# Side-chain swaps in a minibinder against HscB

The starting design is a 76-residue helical minibinder that lays its second and third helices against helices of the target, a co-chaperone HscB homolog from Pasteurellaceae.

Target sequence: MLNPFEIFGLPVDFQLDSQALNARYLELQKALHPDNFVSASALEQRMAMQKSTEVNDALKTLKDPILRAEAIVALNLCEQQDIEQKSTQDVAFLMQQLQWREELETIELEKNEVALSIFEENVCKVKVEMLKELQTYLSNNEWDNALSLTNKLRFIQKLISEIEKTEELLLEV

Starting binder: SGRVRRMKARIDAMVDDLQRRLARLPDSEDVRAMMEMLVRSRAFSRGTDDIDDLEFLLDYLRWIRDYVEQLERENA

Structure prediction before any mutation:
């Protein structure tokens, strides 16, 4: 509903100036700090708290490239409530996701740190290429393709998080 | 844990349902691949008690279900 780019005064663009985002966020949270509302009415205090929450949610959306892309798509589509997760299926991608999870389990059981490092590098390269493809879809207004790709990226990001957890476990004595 | 048991029950139920629905669709490479995915998903579920693994499987099966629904619409 709210445009997170507007909250920070930034252009609607997948390529994001992180320094500008962080600077604007700090300005907004300084202005919304509870110390500025000590003498304000209860209504004004609640509105400031709600605005602060909205600013934090918008930051989360813009910092995450998946959420950022989905926000851009939502701003360009008029029928957000009718958008179901109707993915164009890629059976090869689905098969690969399960194979990667099985591979990670094997790496963890064997405590193979070298294989884990190589696996992480390969998965991260796939993510980088998918993000490039996502930018191309968004630049060409291919919203359905962009949305489908964000669904695939969710599986990749979750896998990377699991790799990081496995890495931490293997480094413990 | 009760949550792990409930998640595994949901996974088993989804696998059973999707296998029955795939069996009613015309034979194809995609249908055969998804049947294999379902067999492997059940095996993976039985080999783990990790909540993150089970959450992955539920999301994975939902994506398979969406494709099965698409194929069912196309076959109607």
């Amino acid at each position: 509903m709210l445009n997170p780019f507007e909250i920070f005064g930034l252009p609607v663009d997948f390529q994001l100036d992180s320094q500008a985002l962080n600077a604007r966020y700090l300005e907004l949270q300084k202005a919304l700090h509870p110390d500025n509302f000590v003498s304000a009415s209860a209504l004004e205090q609640r509105m400031a708290m709600q605005k602060s929450t909205e600013v934090n949610d918008a930051l989360k959306t813009l910092k995450d490239p998946i959420l950022r892309a989905e926000a851009i798509v939502a701003l360009n589509l008029c029928e957000q409530q009718d958008i179901e997760q109707k993915s164009t299926q890629d059976v090869a991608f689905l098969m690969q996701q399960l194979q990667w999870r099985e591979e990670l389990e094997t790496i963890e059981l064997e405590k193979n740190e070298v294989a884990l490092s190589i696996f992480e590098e390969n998965v991260c390269k796939v993510k980088v290429e998918m993000l490039k493809e996502l930018q191309t879809y968004l630049s060409n207004n291919e919203w359905d393709n962009a949305l489908s790709l964000t669904n695939k990226l969710r599986f990749i990001q979750k896998l990377i998080s699991e790799i990081e957890k496995t890495e931490e476990l293997l480094l413990e004595v | 844990s009760g949550r792990v048991r409930r998640m595994k029950a949901r996974i088993d139920a989804m696998v059973d349902d999707l296998q029955r629905r795939l069996a009613r669709l015309p034979d194809s490479e995609d249908v055969r691949a998804m049947m294999e995915m379902l067999v492997r998903s059940r095996a993976f579920s039985r080999g783990t008690d990790d909540i993150d693994d089970l959450e992955f499987l539920l999301d994975y099966l939902r994506w398979i279900r969406d494709y099965v629904e698409q194929l069912e619409r196309e076959n109607a």

The binder's Phe56, Tyr60 and Trp63 cover a hydrophobic patch around target Leu94, Leu98 and Phe155, with salt bridges alongside. All structures and binding outcomes here are computed, and none has been measured. Each mutant is compared with the reference, meaning the best design so far.

## Arginine in place of Asp50

The binder's loop residue Asp50 sits near a like charge, target Glu162. With arginine, the binder is expected to bind about as tightly. Arg50 forms a salt bridge with target Glu108, but better charge pairing here apparently adds little by itself.

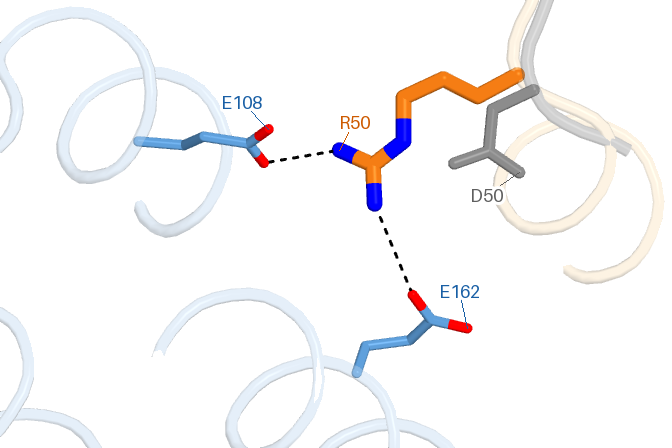
Arginine (orange) in place of Asp50 (gray), with target Glu108 and Glu162 (blue). Dashes in these pictures mark polar contacts in a single prediction; the text counts only contacts that most of the models share.

## Threonine in place of Arg40, valine in place of Trp63

Arg40 on helix 2 pairs with target Glu102, while Trp63 on helix 3 rests against target Leu94, Asn151, Lys152 and Phe155. When both swaps enter the reference, predicted binding declines sharply. No reliable pose emerges, and either the lost charge or the lost ring could be responsible.

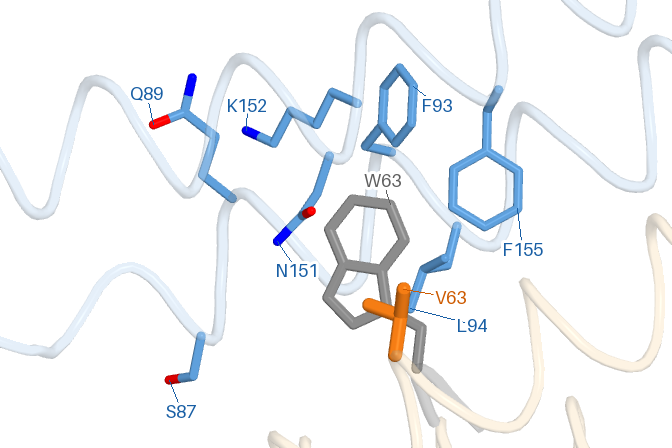
Valine in place of Trp63, with target Leu94, Asn151, Lys152 and Phe155.

## Tyrosine in place of Phe56

Phe56 on helix 3 nestles among target Gln97, Leu98, Arg101 and Phe155. Predicted affinity for the tyrosine mutant goes far down, and the binder cannot be placed with confidence. Only a hydroxyl is added, so the site probably lacks room or a hydrogen-bond partner for it.

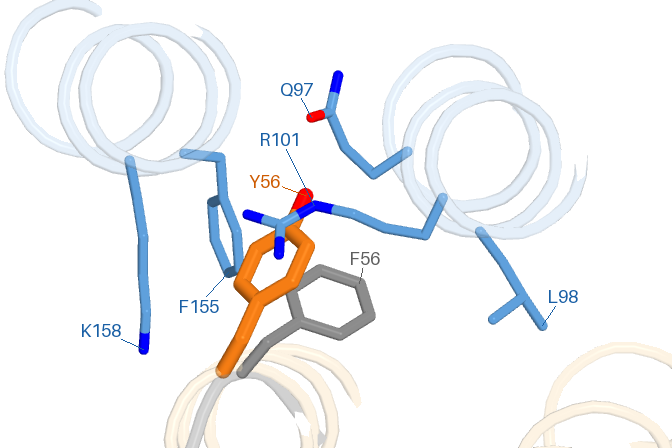
Tyrosine in place of Phe56, overlaid on the earlier pose, with target Gln97, Leu98, Arg101 and Phe155.

## Isoleucine in place of Tyr67

Tyr67 on helix 3 leans on target Val91. With isoleucine, the binder is expected to bind much more tightly, and this mutant becomes the reference. Ile67 touches target Asp90 and Val91, while binder Trp63 gains a hydrogen bond to that aspartate and binder Met34 reaches the valine. The smaller side chain may let its neighbours settle closer.

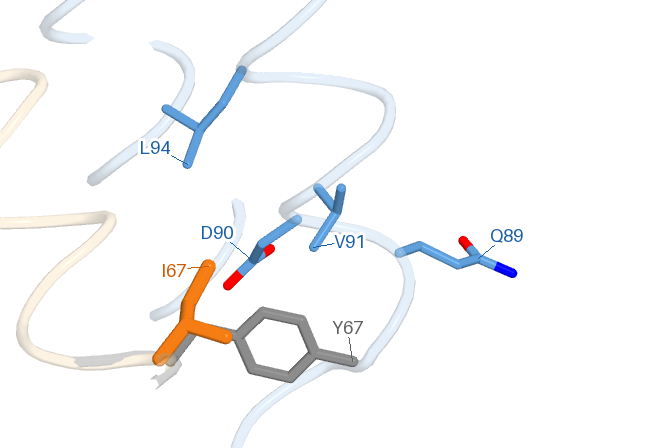
Isoleucine in place of Tyr67, with target Asp90, Val91 and Leu94.

## Lysine in place of Asp50, tryptophan in place of Asp52

Both aspartates now pair with target Lys165, and Asp52 on helix 3 also touches target Glu162. When these swaps are introduced, modelled binding improves, and both carry forward. Lys50 bridges to target Glu108, and Trp52 lies against target Glu162 and Lys165. Less negative charge and a broad ring plausibly suit this mostly acidic edge, though neither swap is tested alone.

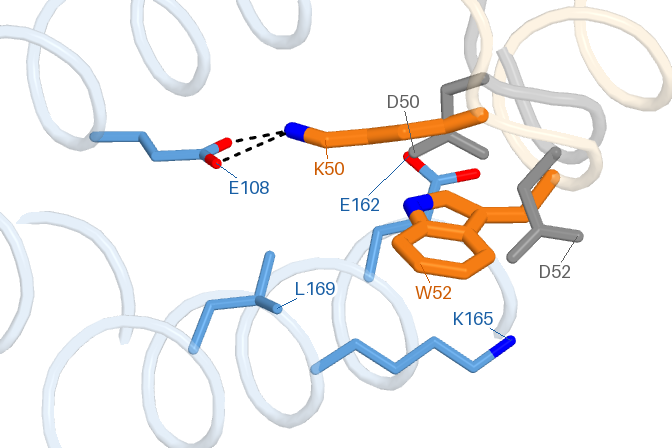
Lysine and tryptophan in place of Asp50 and Asp52, with target Glu108, Glu162 and Lys165.

## Asparagine in place of Asp59, arginine in place of Glu74

On helix 3, Asp59 touches target Phe155 and pairs with target Lys158, while Glu74 has no consistent partner. Predicted affinity stays about the same, so the reference stands. Asn59 only grazes those two residues, and Arg74 brushes target Thr88. The salt bridge looks dispensable, unless binder Trp52's new contact with target Leu169 compensates.

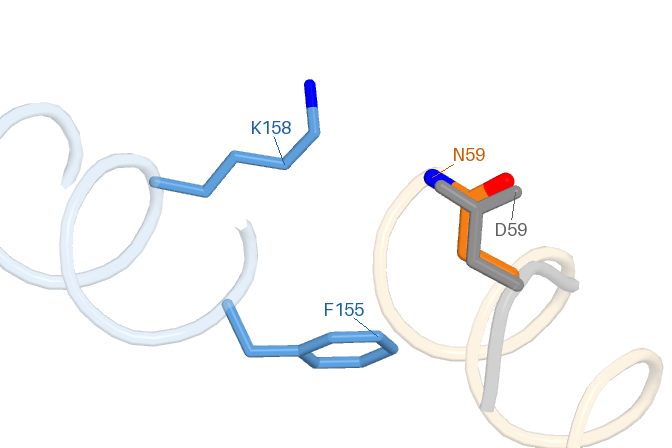
Asparagine in place of Asp59, with target Phe155 and Lys158.

## Isoleucine in place of Tyr60, phenylalanine in place of Gln70

Tyr60 on helix 3 contacts target Leu94, Leu98 and Phe155 and hydrogen-bonds to the Leu94 backbone. Further along, Gln70 skims target Gln85 and Ser87. With both swaps, the binder is expected to bind about as tightly, and neither is kept. Ile60 retains contact with target Leu94 and Phe155, while Phe70 remains peripheral. Binder Met37 picks up target Leu98, perhaps offsetting the losses.

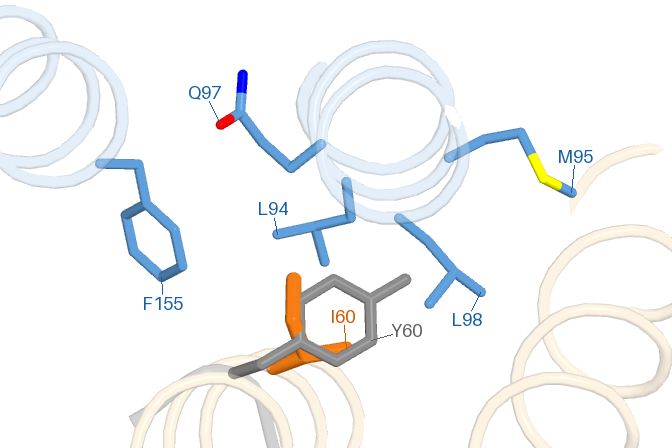
Isoleucine in place of Tyr60, with target Leu94, Leu98 and Phe155.

## Serine in place of Phe44, isoleucine in place of Phe56

Phe44 on helix 2 lies across target Arg101, Glu102 and Glu105, and Phe56 occupies its site by target Leu98 and Phe155. When these swaps enter the reference, predicted binding falls steeply. There is no dependable pose to inspect, but removing two rings probably costs too much packing.

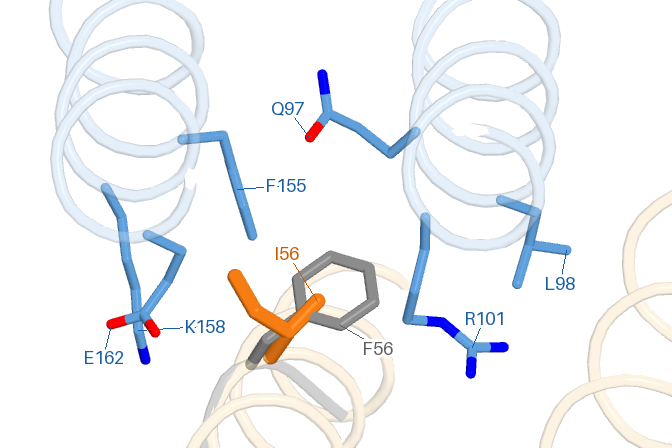
Isoleucine in place of Phe56, with target Gln97, Leu98, Arg101 and Phe155.

## Isoleucine in place of Met37, glutamate in place of Phe44

Met37 on helix 2 meets target Leu94 and Met95, while Phe44 covers target Arg101, Glu102 and Glu105. Predicted affinity goes far down, leaving the binding mode uncertain. Glu44 could repel the target's glutamates, and a branched Ile37 may fit less well than flexible methionine.

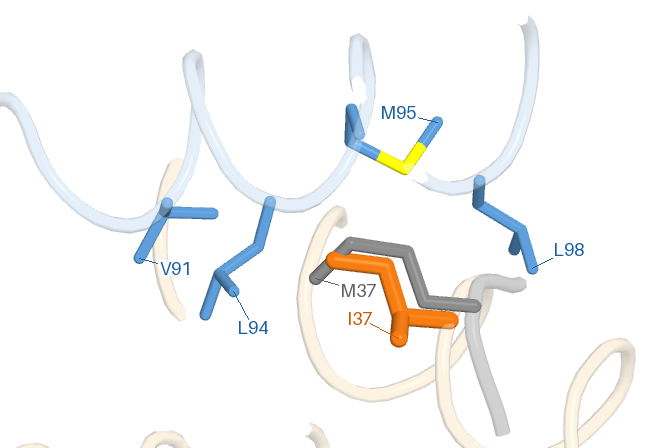
Isoleucine in place of Met37, with target Val91, Leu94 and Met95.

## Arginine in place of Lys50

Lys50 pairs with target Glu108. With arginine, the binder is expected to bind just about as tightly, so lysine stays. Arg50 makes the same salt bridge, suggesting that either positive side chain serves.

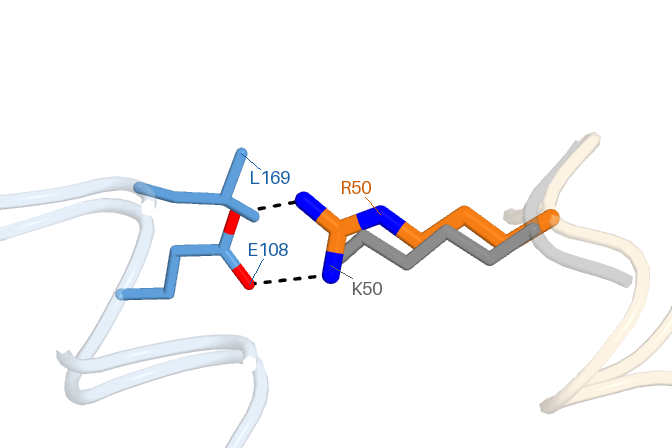
Arginine in place of Lys50, with target Glu108 and Leu169.

## Tryptophan in place of Tyr60, lysine in place of Leu71

Tyr60 sits on target Leu94, Leu98 and Phe155, whereas Leu71, late in helix 3, makes no lasting target contact. When both swaps are introduced, computed binding improves, giving a new reference. Trp60 keeps those partners and the hydrogen bond to the target's Leu94 backbone, and Lys71 just reaches target Ser87. Binder Phe44 and Ile64 gain contacts with target Leu98 and Leu94, respectively. Snugger packing around the larger ring is plausible, but the credit belongs to the pair.

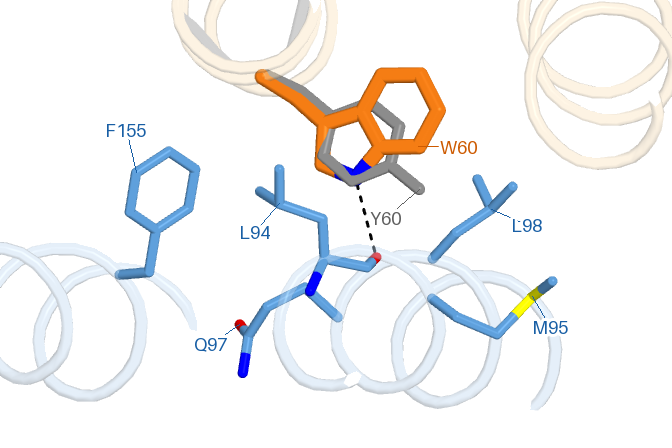
Tryptophan in place of Tyr60, with target Leu94, Leu98 and Phe155.

## Valine in place of both Met37 and Asp59

Met37 touches target Leu94 and Met95, and Asp59 engages target Phe155 and Lys158. Predicted affinity drops heavily, with no trustworthy pose. Valine has less reach than methionine and is a poor helix former, so either swap could contribute.

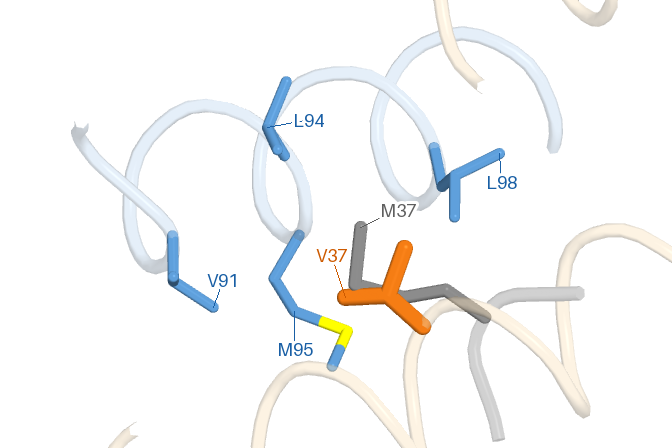
Valine in place of Met37, with target Val91, Leu94 and Met95.

## Arginine in place of Trp52, leucine in place of Phe56

Trp52 lies along target Glu162 and Lys165, while Phe56 contacts target Gln97, Leu98, Arg101 and Phe155. With these swaps, the binder is expected to bind far less tightly, and its placement is unresolved. The earlier tyrosine mutant makes position 56 a suspect, though losing Trp52 may also matter.

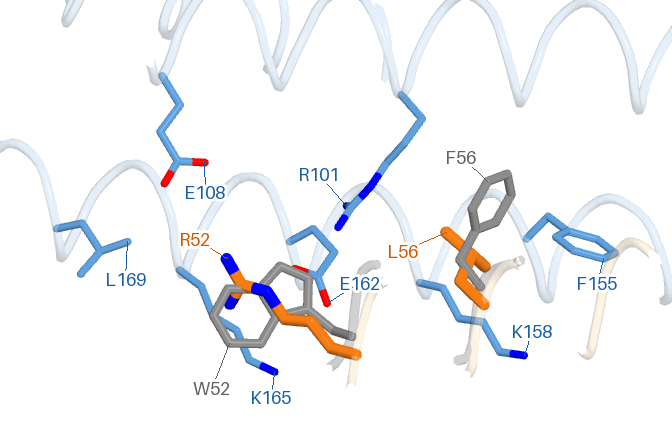
Arginine and leucine in place of Trp52 and Phe56, with target Arg101, Phe155, Glu162 and Lys165.

## Methionine in place of Asp30

Asp30 on helix 2 hydrogen-bonds to target Thr88 and touches target Val91. When methionine is introduced, predicted binding holds steady, and the reference is unchanged. Met30 rests on target Ser87, Thr88 and Val91, apparently trading the hydrogen bond for packing of similar value.

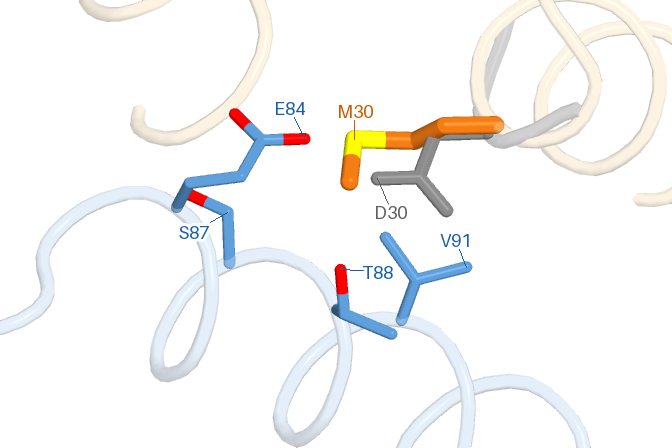
Methionine in place of Asp30, with the old binder overlaid on the new pose beside target Ser87, Thr88 and Val91.

## Leucine in place of Phe56, asparagine in place of Trp63

Both binder rings touch target Phe155, and Trp63 also hydrogen-bonds to target Asp90. Predicted affinity goes far down. The modelled binder moves elsewhere, with Leu56 on target Met49 and Ser52, and Asn63 hydrogen-bonding to target Tyr25 and Asn56. The move likely reflects the loss of two anchors at the original site.

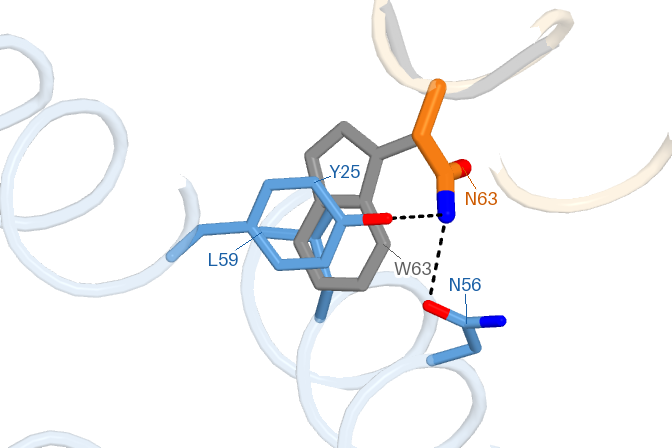
Asparagine in place of Trp63, with the old binder overlaid on the new pose beside target Tyr25, Asn56 and Leu59.

## Methionine in place of Phe44

Phe44 now spans target Leu98, Arg101, Glu102 and Glu105. With methionine, the binder is expected to bind about as tightly, so phenylalanine stays. Met44 keeps all those partners but Glu105, suggesting that a long hydrophobic side chain is enough.

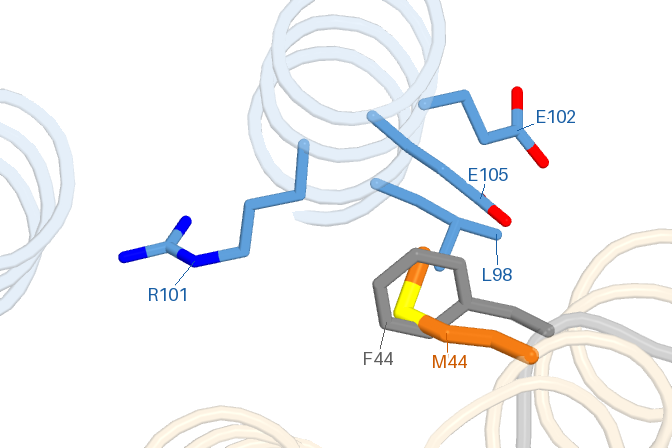
Methionine in place of Phe44, with target Leu98, Arg101, Glu102 and Glu105.

## Aspartate in place of Trp52, alanine in place of Trp63

Trp52 contacts target Glu162 and Lys165, and Trp63 spreads over target Asp90, Phe93, Leu94, Asn151, Lys152 and Phe155. When both swaps enter the reference, predicted binding declines. Ala63 reaches only target Leu94, while Asp52 pairs with target Lys165 but sits near the target's like-charged Glu162. Lost packing and repulsion may both contribute.

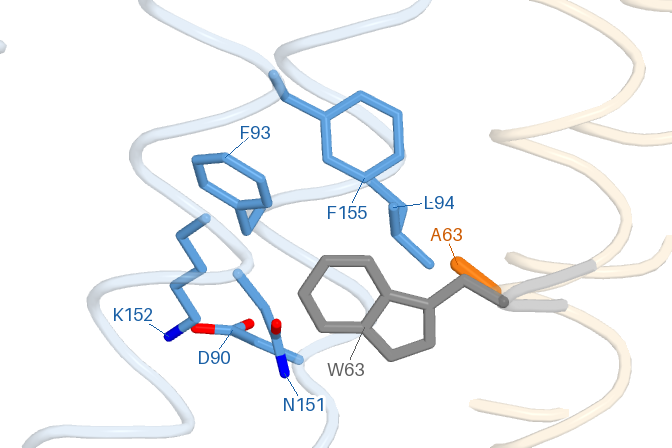
Alanine in place of Trp63, with target Asp90, Phe93, Leu94 and Phe155.

## What this target wants from a binder

The best design overall carries Lys50, Trp52, Trp60, Ile67 and Lys71, and is predicted to bind far better than the start, with a confidently modelled interface.

Its sequence: SGRVRRMKARIDAMVDDLQRRLARLPDSEDVRAMMEMLVRSRAFSRGTDKIWDLEFLLDWLRWIRDIVEQKERENA

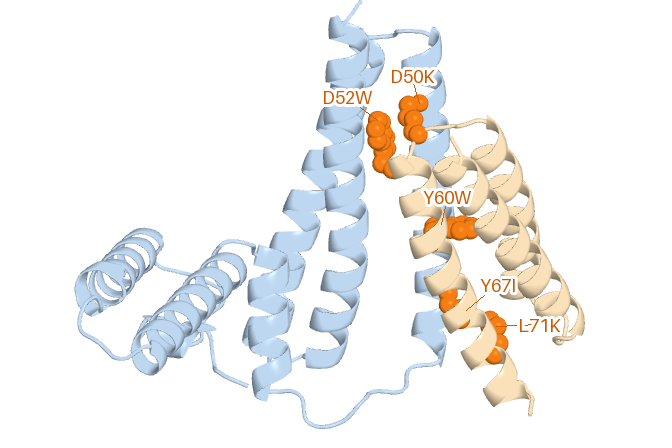
The final complex, with the target pale blue, the binder pale orange and side chains that differ from the start as orange spheres.

The predictions favor binder Phe56, Trp60 and Trp63 over the target's Leu94, Leu98 and Phe155 patch, with compact Ile67 beside target Val91. Position 56 looks strictest, since even tyrosine fares badly, whereas position 60 tolerates tyrosine and, in a double mutant, isoleucine. On helix 2, they favor methionine at 37 and phenylalanine or methionine at 44. At the acidic edge, they prefer lysine or arginine at binder position 50 together with tryptophan at 52.

They argue against replacing binder Phe56, shrinking Trp63, putting isoleucine or valine at 37, or making 44 polar, although all but the first of these cautions rest only on paired swaps.